# Changing the interface of a minibinder against RimP

The target is ribosome maturation factor RimP from Desulfovibrionaceae, possibly a single domain of it.

Target sequence: MEQGSLAKKVSQFVEPTIESMGLTLWGVEVTSANRPAVIIYIDSENGVSIDQCAEVSRDVGLMLEVEEVIDSAYVLEVSSPGLERKFFKPEQMSAYVGKKIDIALVFSLEGRKKFKGLLQETDEEGLLLKLEDQEDPIKIEWDRIKKAKLIHEFK

Starting design, a 78-residue minibinder: QERRLTREGVAVEVVRDDGRRKVVKASAVELADGTRAIATPTLTPDRIELRVRLEGDEPLDAATRAELWAAAIDLLLQ

A model of the two together, with the target as the first chain:
Amino acid sequence: MEQGSLAKKVSQFVEPTIESMGLTLWGVEVTSANRPAVIIYIDSENGVSIDQCAEVSRDVGLMLEVEEVIDSAYVLEVSSPGLERKFFKPEQMSAYVGKKIDIALVFSLEGRKKFKGLLQETDEEGLLLKLEDQEDPIKIEWDRIKKAKLIHEFK
Amino acid sequence: QERRLTREGVAVEVVRDDGRRKVVKASAVELADGTRAIATPTLTPDRIELRVRLEGDEPLDAATRAELWAAAIDLLLQ
Repeated sequence: MEQGSLAKKVSQFVEPTIESMGLTLWGVEVTSANRPAVIIYIDSENGVSIDQCAEVSRDVGLMLEVEEVIDSAYVLEVSSPGLERKFFKPEQMSAYVGKKIDIALVFSLEGRKKFKGLLQETDEEGLLLKLEDQEDPIKIEWDRIKKAKLIHEFK
Repeated sequence: QERRLTREGVAVEVVRDDGRRKVVKASAVELADGTRAIATPTLTPDRIELRVRLEGDEPLDAATRAELWAAAIDLLLQ
């Protein structure tokens, strides 16, 4: 799964601070715009509160401004991962075996870029996905995956 | 030149979107020249997020920007 160079840089800068607060850095996303949003996803076993987002925003915002990590005007967002959490690295997905996930590929496979199905396995090479319209599951290598997220059915 | 912080109150907004409830609460801290930092929390059915941005055309050094961001966050946490 790919991460842009700025998102990787921000991740490296902010992770020690976030972990020192007893939180997990789930991932960083940077939007493509003249004034990008820098989105920092944080996680916690007991769930994430708005107060925790505010405390991370304060400490991380100070660090990003003082170190001038980002050269242009930007919007800082600190967020919980959400019910349809985006996955940023393979090791995050192993805990979600048995759940429905939505996969977008870097390049089309047989004319298809998007796959929804049941996550059956993960290993060092990729994931095994059971699609509703096929008897046999498909293997998708990690380097072919552009985006992956959890599917949640809202009531 | 004077860089005095003035604090604006925190507003709580209720935003409805297609039968879903979204609560938006914002704080702002402003310098005398009108430059300000705005912190906007958002709750959606999916997640919780806090967005912080600066408004204004005045160039500021990094320390002043950081102070403004921190002040807006601190007001929200009260």

The binder's fourth strand pairs with the target through backbone hydrogen bonds, from binder Ile48, Leu50 and Val52 to target Ser80, Val78 and Leu76. The binder's helix lies against the target helix that carries Ala54, Arg58, Leu62 and Glu65. All structures and binding outcomes here are computed, with no experiment behind them. Each mutant is made from the best design so far and compared with it.

Mutant 1. R51K and L54R both fall on the fourth strand, where Arg51 touches target Val75 and forms a salt bridge with Glu77, and the Leu54 backbone hydrogen-bonds to target Arg35. Introducing them lowers predicted affinity, and they are dropped. The mutant has no reliable placement on the target. Lysine may hold the bridge less well, or the new arginine may repel target Arg35.

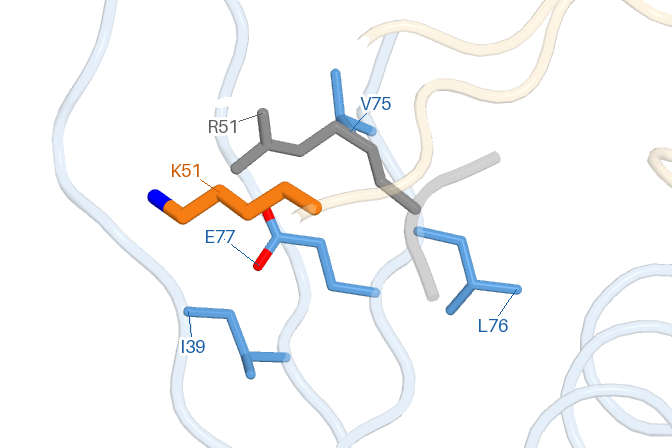
R51K near target Val75, Leu76 and Glu77, with the old side chain gray, the new one orange and target residues blue. These views use one predicted model apiece and draw its polar contacts as dashes; the text counts only contacts that most of the models share.

Mutant 2. I48A shortens a strand residue that rests on target Ile50 and hydrogen-bonds through its backbone to Ser79 and Ser80. Against the best design so far, it likely ties on predicted binding and is not kept. Ala48 retains those contacts and adds target Ser49, although binder Asp46 loses its hydrogen bonds to target Leu83. The backbone seems to matter more here than side-chain bulk.

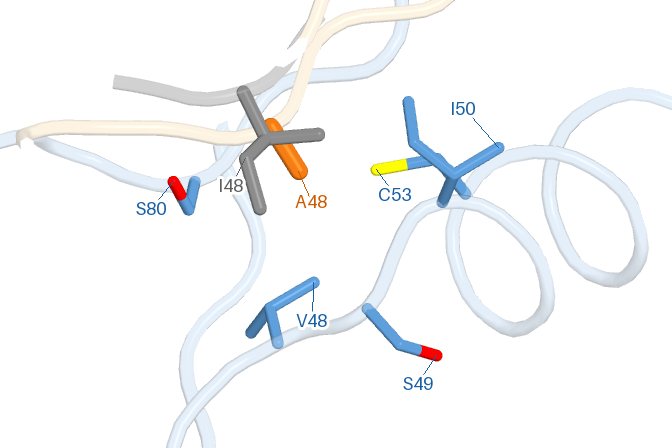
I48A near target Ser49, Ile50 and Ser80.

Mutant 3. D46I replaces a loop residue that hydrogen-bonds to the backbone of target Leu83 and Glu84, while E49R reverses a charge beside target Glu77 and Ser79. This mutant is predicted to be affinity-lowering and is discarded. Its position on the target is uncertain. Arginine should suit a neighboring acid, so losing aspartate's polar side chain is the likelier cause, though neither change is tested alone.

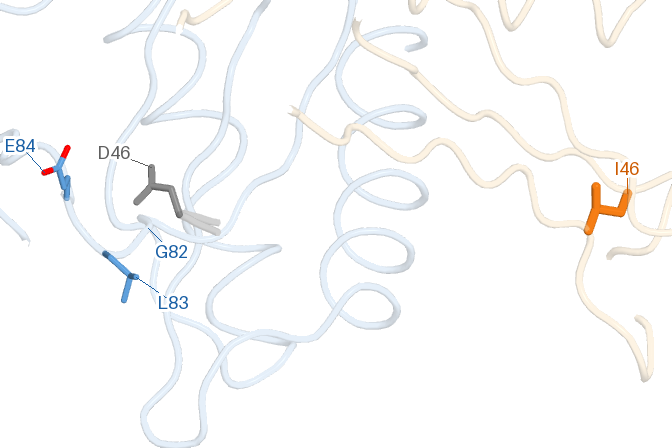
D46I laid onto the earlier design's pose, near target Gly82, Leu83 and Glu84.

Mutant 4. R47Y and R51Y replace two strand arginines, the first hydrogen-bonded to target Ser79 and the second paired with target Glu77. Predicted binding goes down, so both arginines stay. No dependable complex emerges. Tyrosine cannot make a salt bridge, which may account for part of the loss.

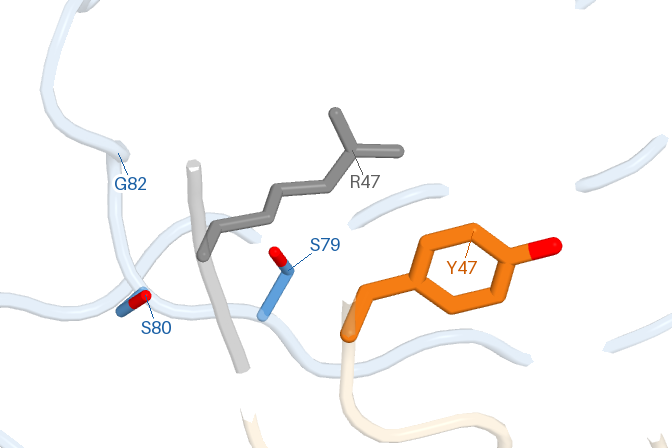
R47Y laid onto the earlier design's pose, near target Ser79, Ser80 and Gly82.

Mutant 5. R51H again alters the partner of target Glu77, and A70D puts an acid where a helix alanine touches target Arg58. Swap these in and the binder is predicted to be weaker, so they are set aside. The new contacts cannot be read reliably. Histidine is short and mostly neutral, and aspartate may crowd the helices despite its complementary charge.

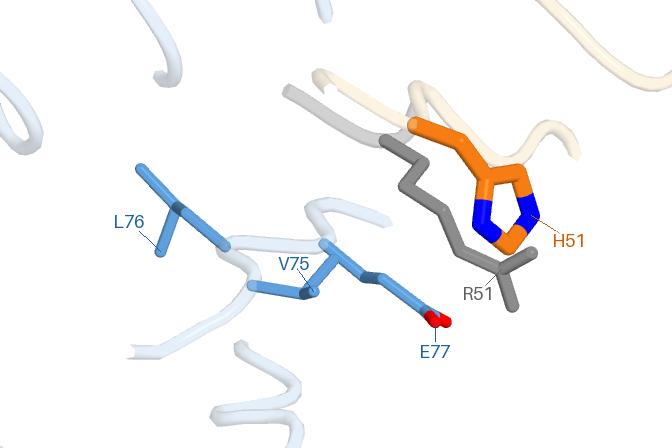
R51H near target Val75, Leu76 and Glu77.

Mutant 6. L77Q changes a residue near the end of the binder helix that lies against target Asp51 and Ala54. The target is expected to find this mutant a looser partner, and leucine stays. No clear docking results, but a polar amide probably covers the small nonpolar patch at target Ala54 less well.

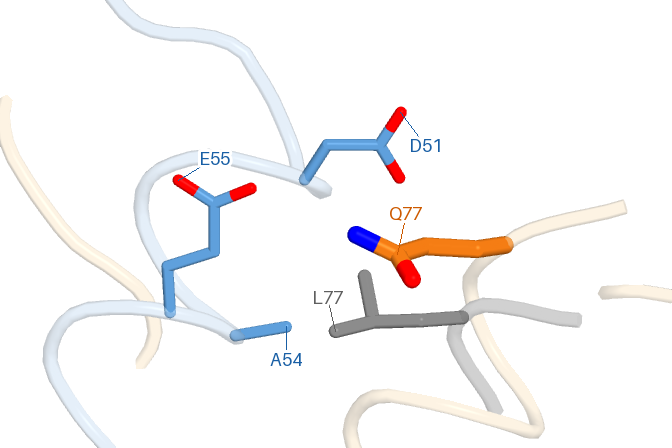
L77Q laid onto the earlier design's pose, near target Asp51, Ala54 and Glu55.

Mutant 7. E67D shortens a helix residue that makes no lasting contact with the target. Introducing it decreases predicted affinity, and it is dropped. The binder no longer has a well-defined placement, a result that the contacts do not explain.

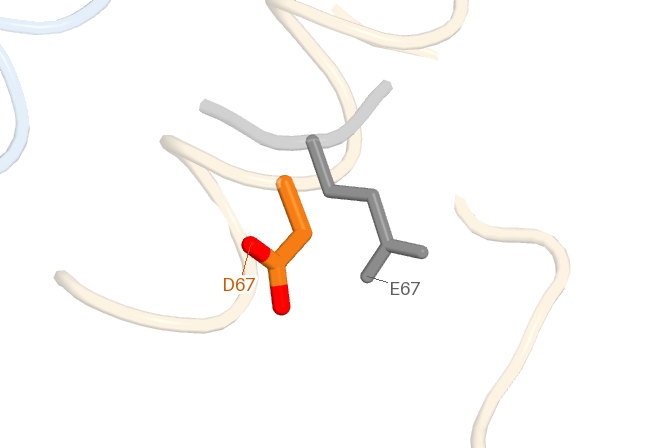
E67D, with no target residue close enough to draw.

Mutant 8. V52R changes the strand residue whose backbone pairs with target Leu76. Against the best design so far, it likely loses on predicted binding, so valine stays. The bound arrangement is unresolved. A long, charged side chain may be hard to accommodate where compact, strand-favoring valine sits.

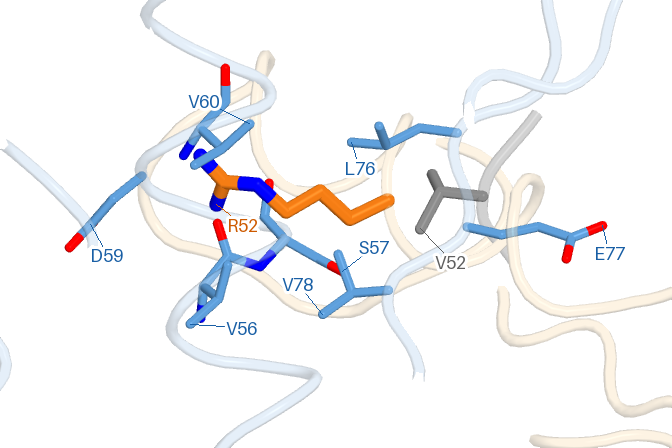
V52R laid onto the earlier design's pose, near target Ser57, Val60, Leu76 and Val78.

Mutant 9. L43E changes a third-strand residue with no consistent target contact, and E49S removes the acid beside target Glu77 and Ser79. The pair is predicted to be strongly affinity-enhancing and becomes the best design so far. Ser49 rests against both target residues and Glu43 grazes target Ile50, while binder Asp46 and Ile48 give up some contacts. Relief of repulsion from target Glu77 is a plausible reason, though the changes are not separated. E49R removes that acid too, but D46I may mask any benefit in mutant 3.

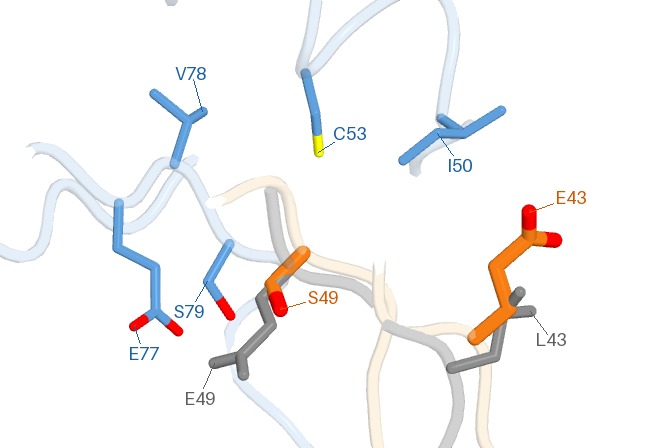
E49S and L43E near target Ile50, Glu77 and Ser79.

Mutant 10. L50W enlarges a strand residue that sits against target Cys53 and Ala54 and pairs with the backbone of Val78. Predicted binding falls sharply, and leucine is retained. Trp50 keeps those contacts, touches target Ile50 and hydrogen-bonds to its backbone. The contacts alone do not explain the loss, but the large ring may strain the fit.

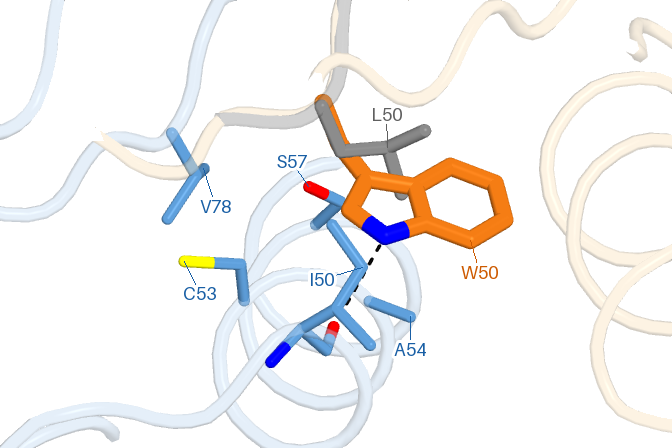
L50W near target Ile50, Cys53, Ala54 and Val78.

Mutant 11. W69K replaces a helix tryptophan that touches target Gly61, Tyr74 and Leu76 and hydrogen-bonds to the backbone of Ser57. Swap it in and the binder is predicted to be stronger, making this the best design so far. Lys69 trades those contacts for a salt bridge with target Glu65, which binder Ala66 now also touches. Charge pairing appears to suit this spot better than aromatic bulk.

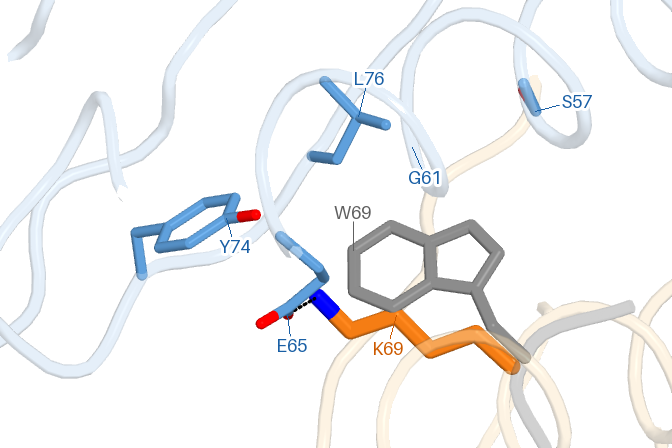
W69K near target Gly61, Glu65, Tyr74 and Leu76.

Mutant 12. L50K puts a charge where leucine meets target Cys53 and Ala54, and K69I removes the new bridge to target Glu65. The target is expected to find this a far looser partner, and neither change is kept. There is no trustworthy model of the complex. Burying a lysine and losing a salt bridge could each contribute.

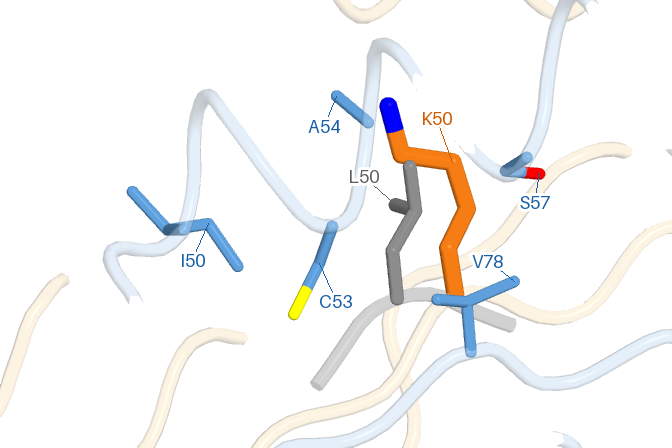
L50K near target Cys53, Ala54 and Val78.

Mutant 13. R53M removes the charge from a strand residue that leans on target Val75. Introducing it leaves predicted affinity about the same, so arginine stays. Met53 makes the same contact, suggesting that the nonpolar stretch of either side chain is enough.

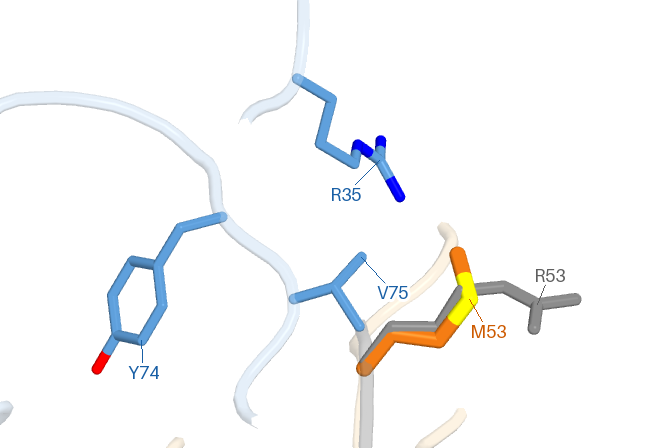
R53M near target Arg35, Tyr74 and Val75.

Mutant 14. V52T alters the strand residue paired with target Leu76, and D74E lengthens the helix acid bridged to target Arg58. Against the best design so far, the pair likely ties on predicted binding and is not adopted. Thr52 preserves the backbone bond, probably helped by its valine-like shape. Glu74 has no stable target contact, which hints that this bridge is dispensable.

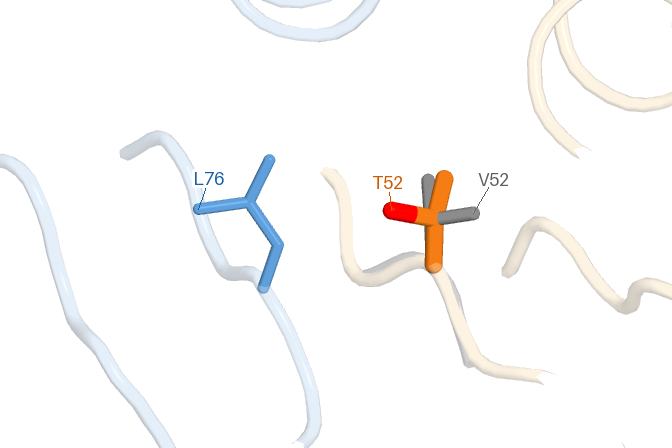
V52T near target Leu76.

Mutant 15. R65K changes a helix arginine that lies against target Glu65 and forms a salt bridge with it. The mutant is predicted to be affinity-preserving and is not carried forward. Lys65 keeps the contact without the bridge, and binder Leu77 reaches target Ile50. Binder Lys69 may already supply enough charge pairing.

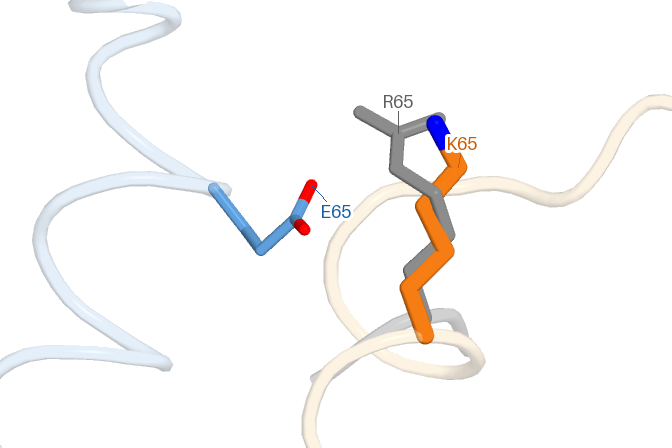
R65K near target Glu65.

Mutant 16. E43V replaces an acid that now rests on target Ile50, and L50D replaces the leucine against target Cys53 and Ala54. Predicted binding drops steeply, and both are discarded. The binder cannot be placed with any certainty. Burying aspartate is the likelier cause, since every mutant at binder position 50 fares badly, but E43V may share the blame.

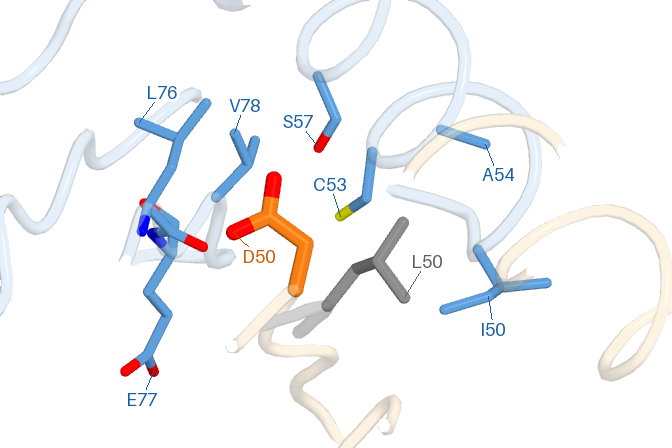
L50D laid onto the earlier design's pose, near target Cys53, Ala54 and Val78.

Mutant 17. E43N puts a shorter, neutral side chain where glutamate touches target Ile50. Swap it in and the binder is predicted to bind much like the best design so far, which stays in place. Asn43 loses the contact, while binder Asp46 touches target Leu83 and binder Arg47 hydrogen-bonds to target Ser79. Glutamate itself seems unnecessary here, which points indirectly toward E49S in mutant 9.

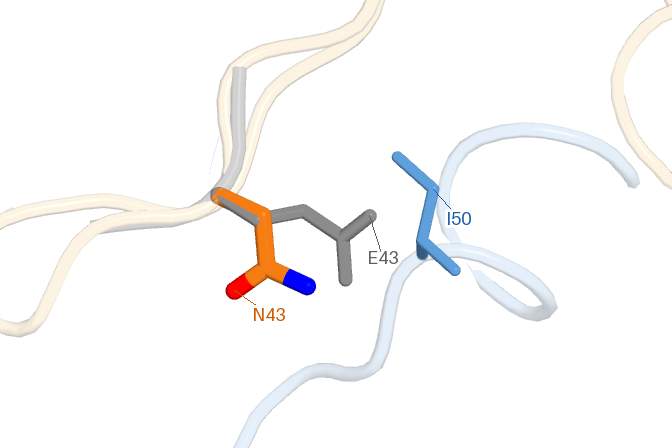
E43N near target Ile50.

Mutant 18. R47S trims a strand arginine that only brushes target Tyr41, Ser79, Ser80 and Gly82, and A66I enlarges a helix residue against target Leu62 and Glu65. The target is expected to find this an essentially unchanged partner, and neither change is kept. Ser47 still skims target Ser80 and Gly82, and Ile66 keeps alanine's neighbors, with small contact shifts elsewhere. Both positions appear tolerant, unless their effects cancel.

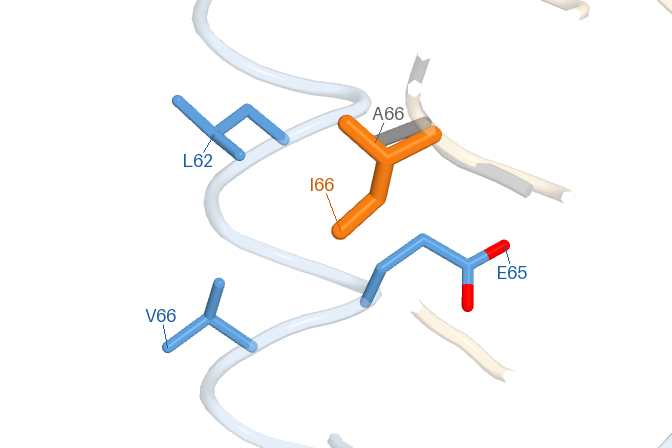
A66I near target Leu62, Glu65 and Val66.

The best design overall is mutant 11, which carries L43E, E49S and W69K. It is predicted to bind far better than the starting design, and its interface is modelled with confidence.

Final sequence: QERRLTREGVAVEVVRDDGRRKVVKASAVELADGTRAIATPTETPDRISLRVRLEGDEPLDAATRAELKAAAIDLLLQ

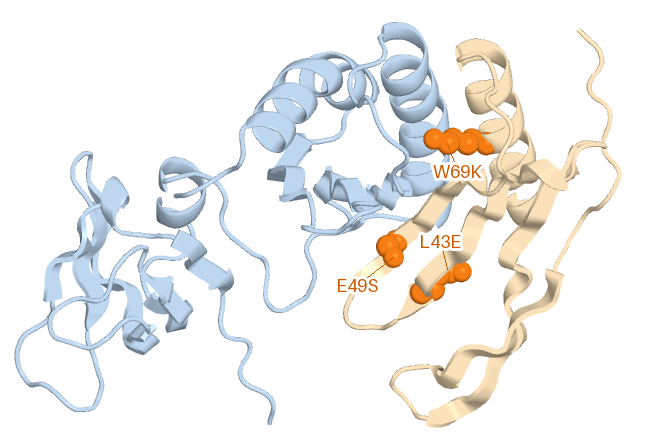
The final complex, with the target pale blue, the binder pale orange and the side chains changed by L43E, E49S and W69K as orange spheres.

The predictions favor a binder that pairs its backbone at positions 48, 50 and 52 with the stretch from target Leu76 to Ser80. Binder position 50 does best with leucine, a medium-sized nonpolar side chain, and position 52 with a compact branched one such as valine or threonine. Opposite target Glu77, the favored combination is a small neutral residue at binder position 49 and arginine at 51. Binder Arg51 and Asp46 both look worth keeping, although neither is changed alone.

On the binder helix, the predictions favor lysine at 69 to pair with target Glu65, and leucine at 77 to cover target Ala54. Binder positions 43, 48, 53 and 65 allow some side-chain variation, as 47, 66 and 74 probably do. The changes to avoid are bulk and probably charge at binder position 50, arginine at 52, glutamine at 77 and, for unexplained reasons, aspartate at 67. An acid at 49, facing target Glu77, is probably best avoided too.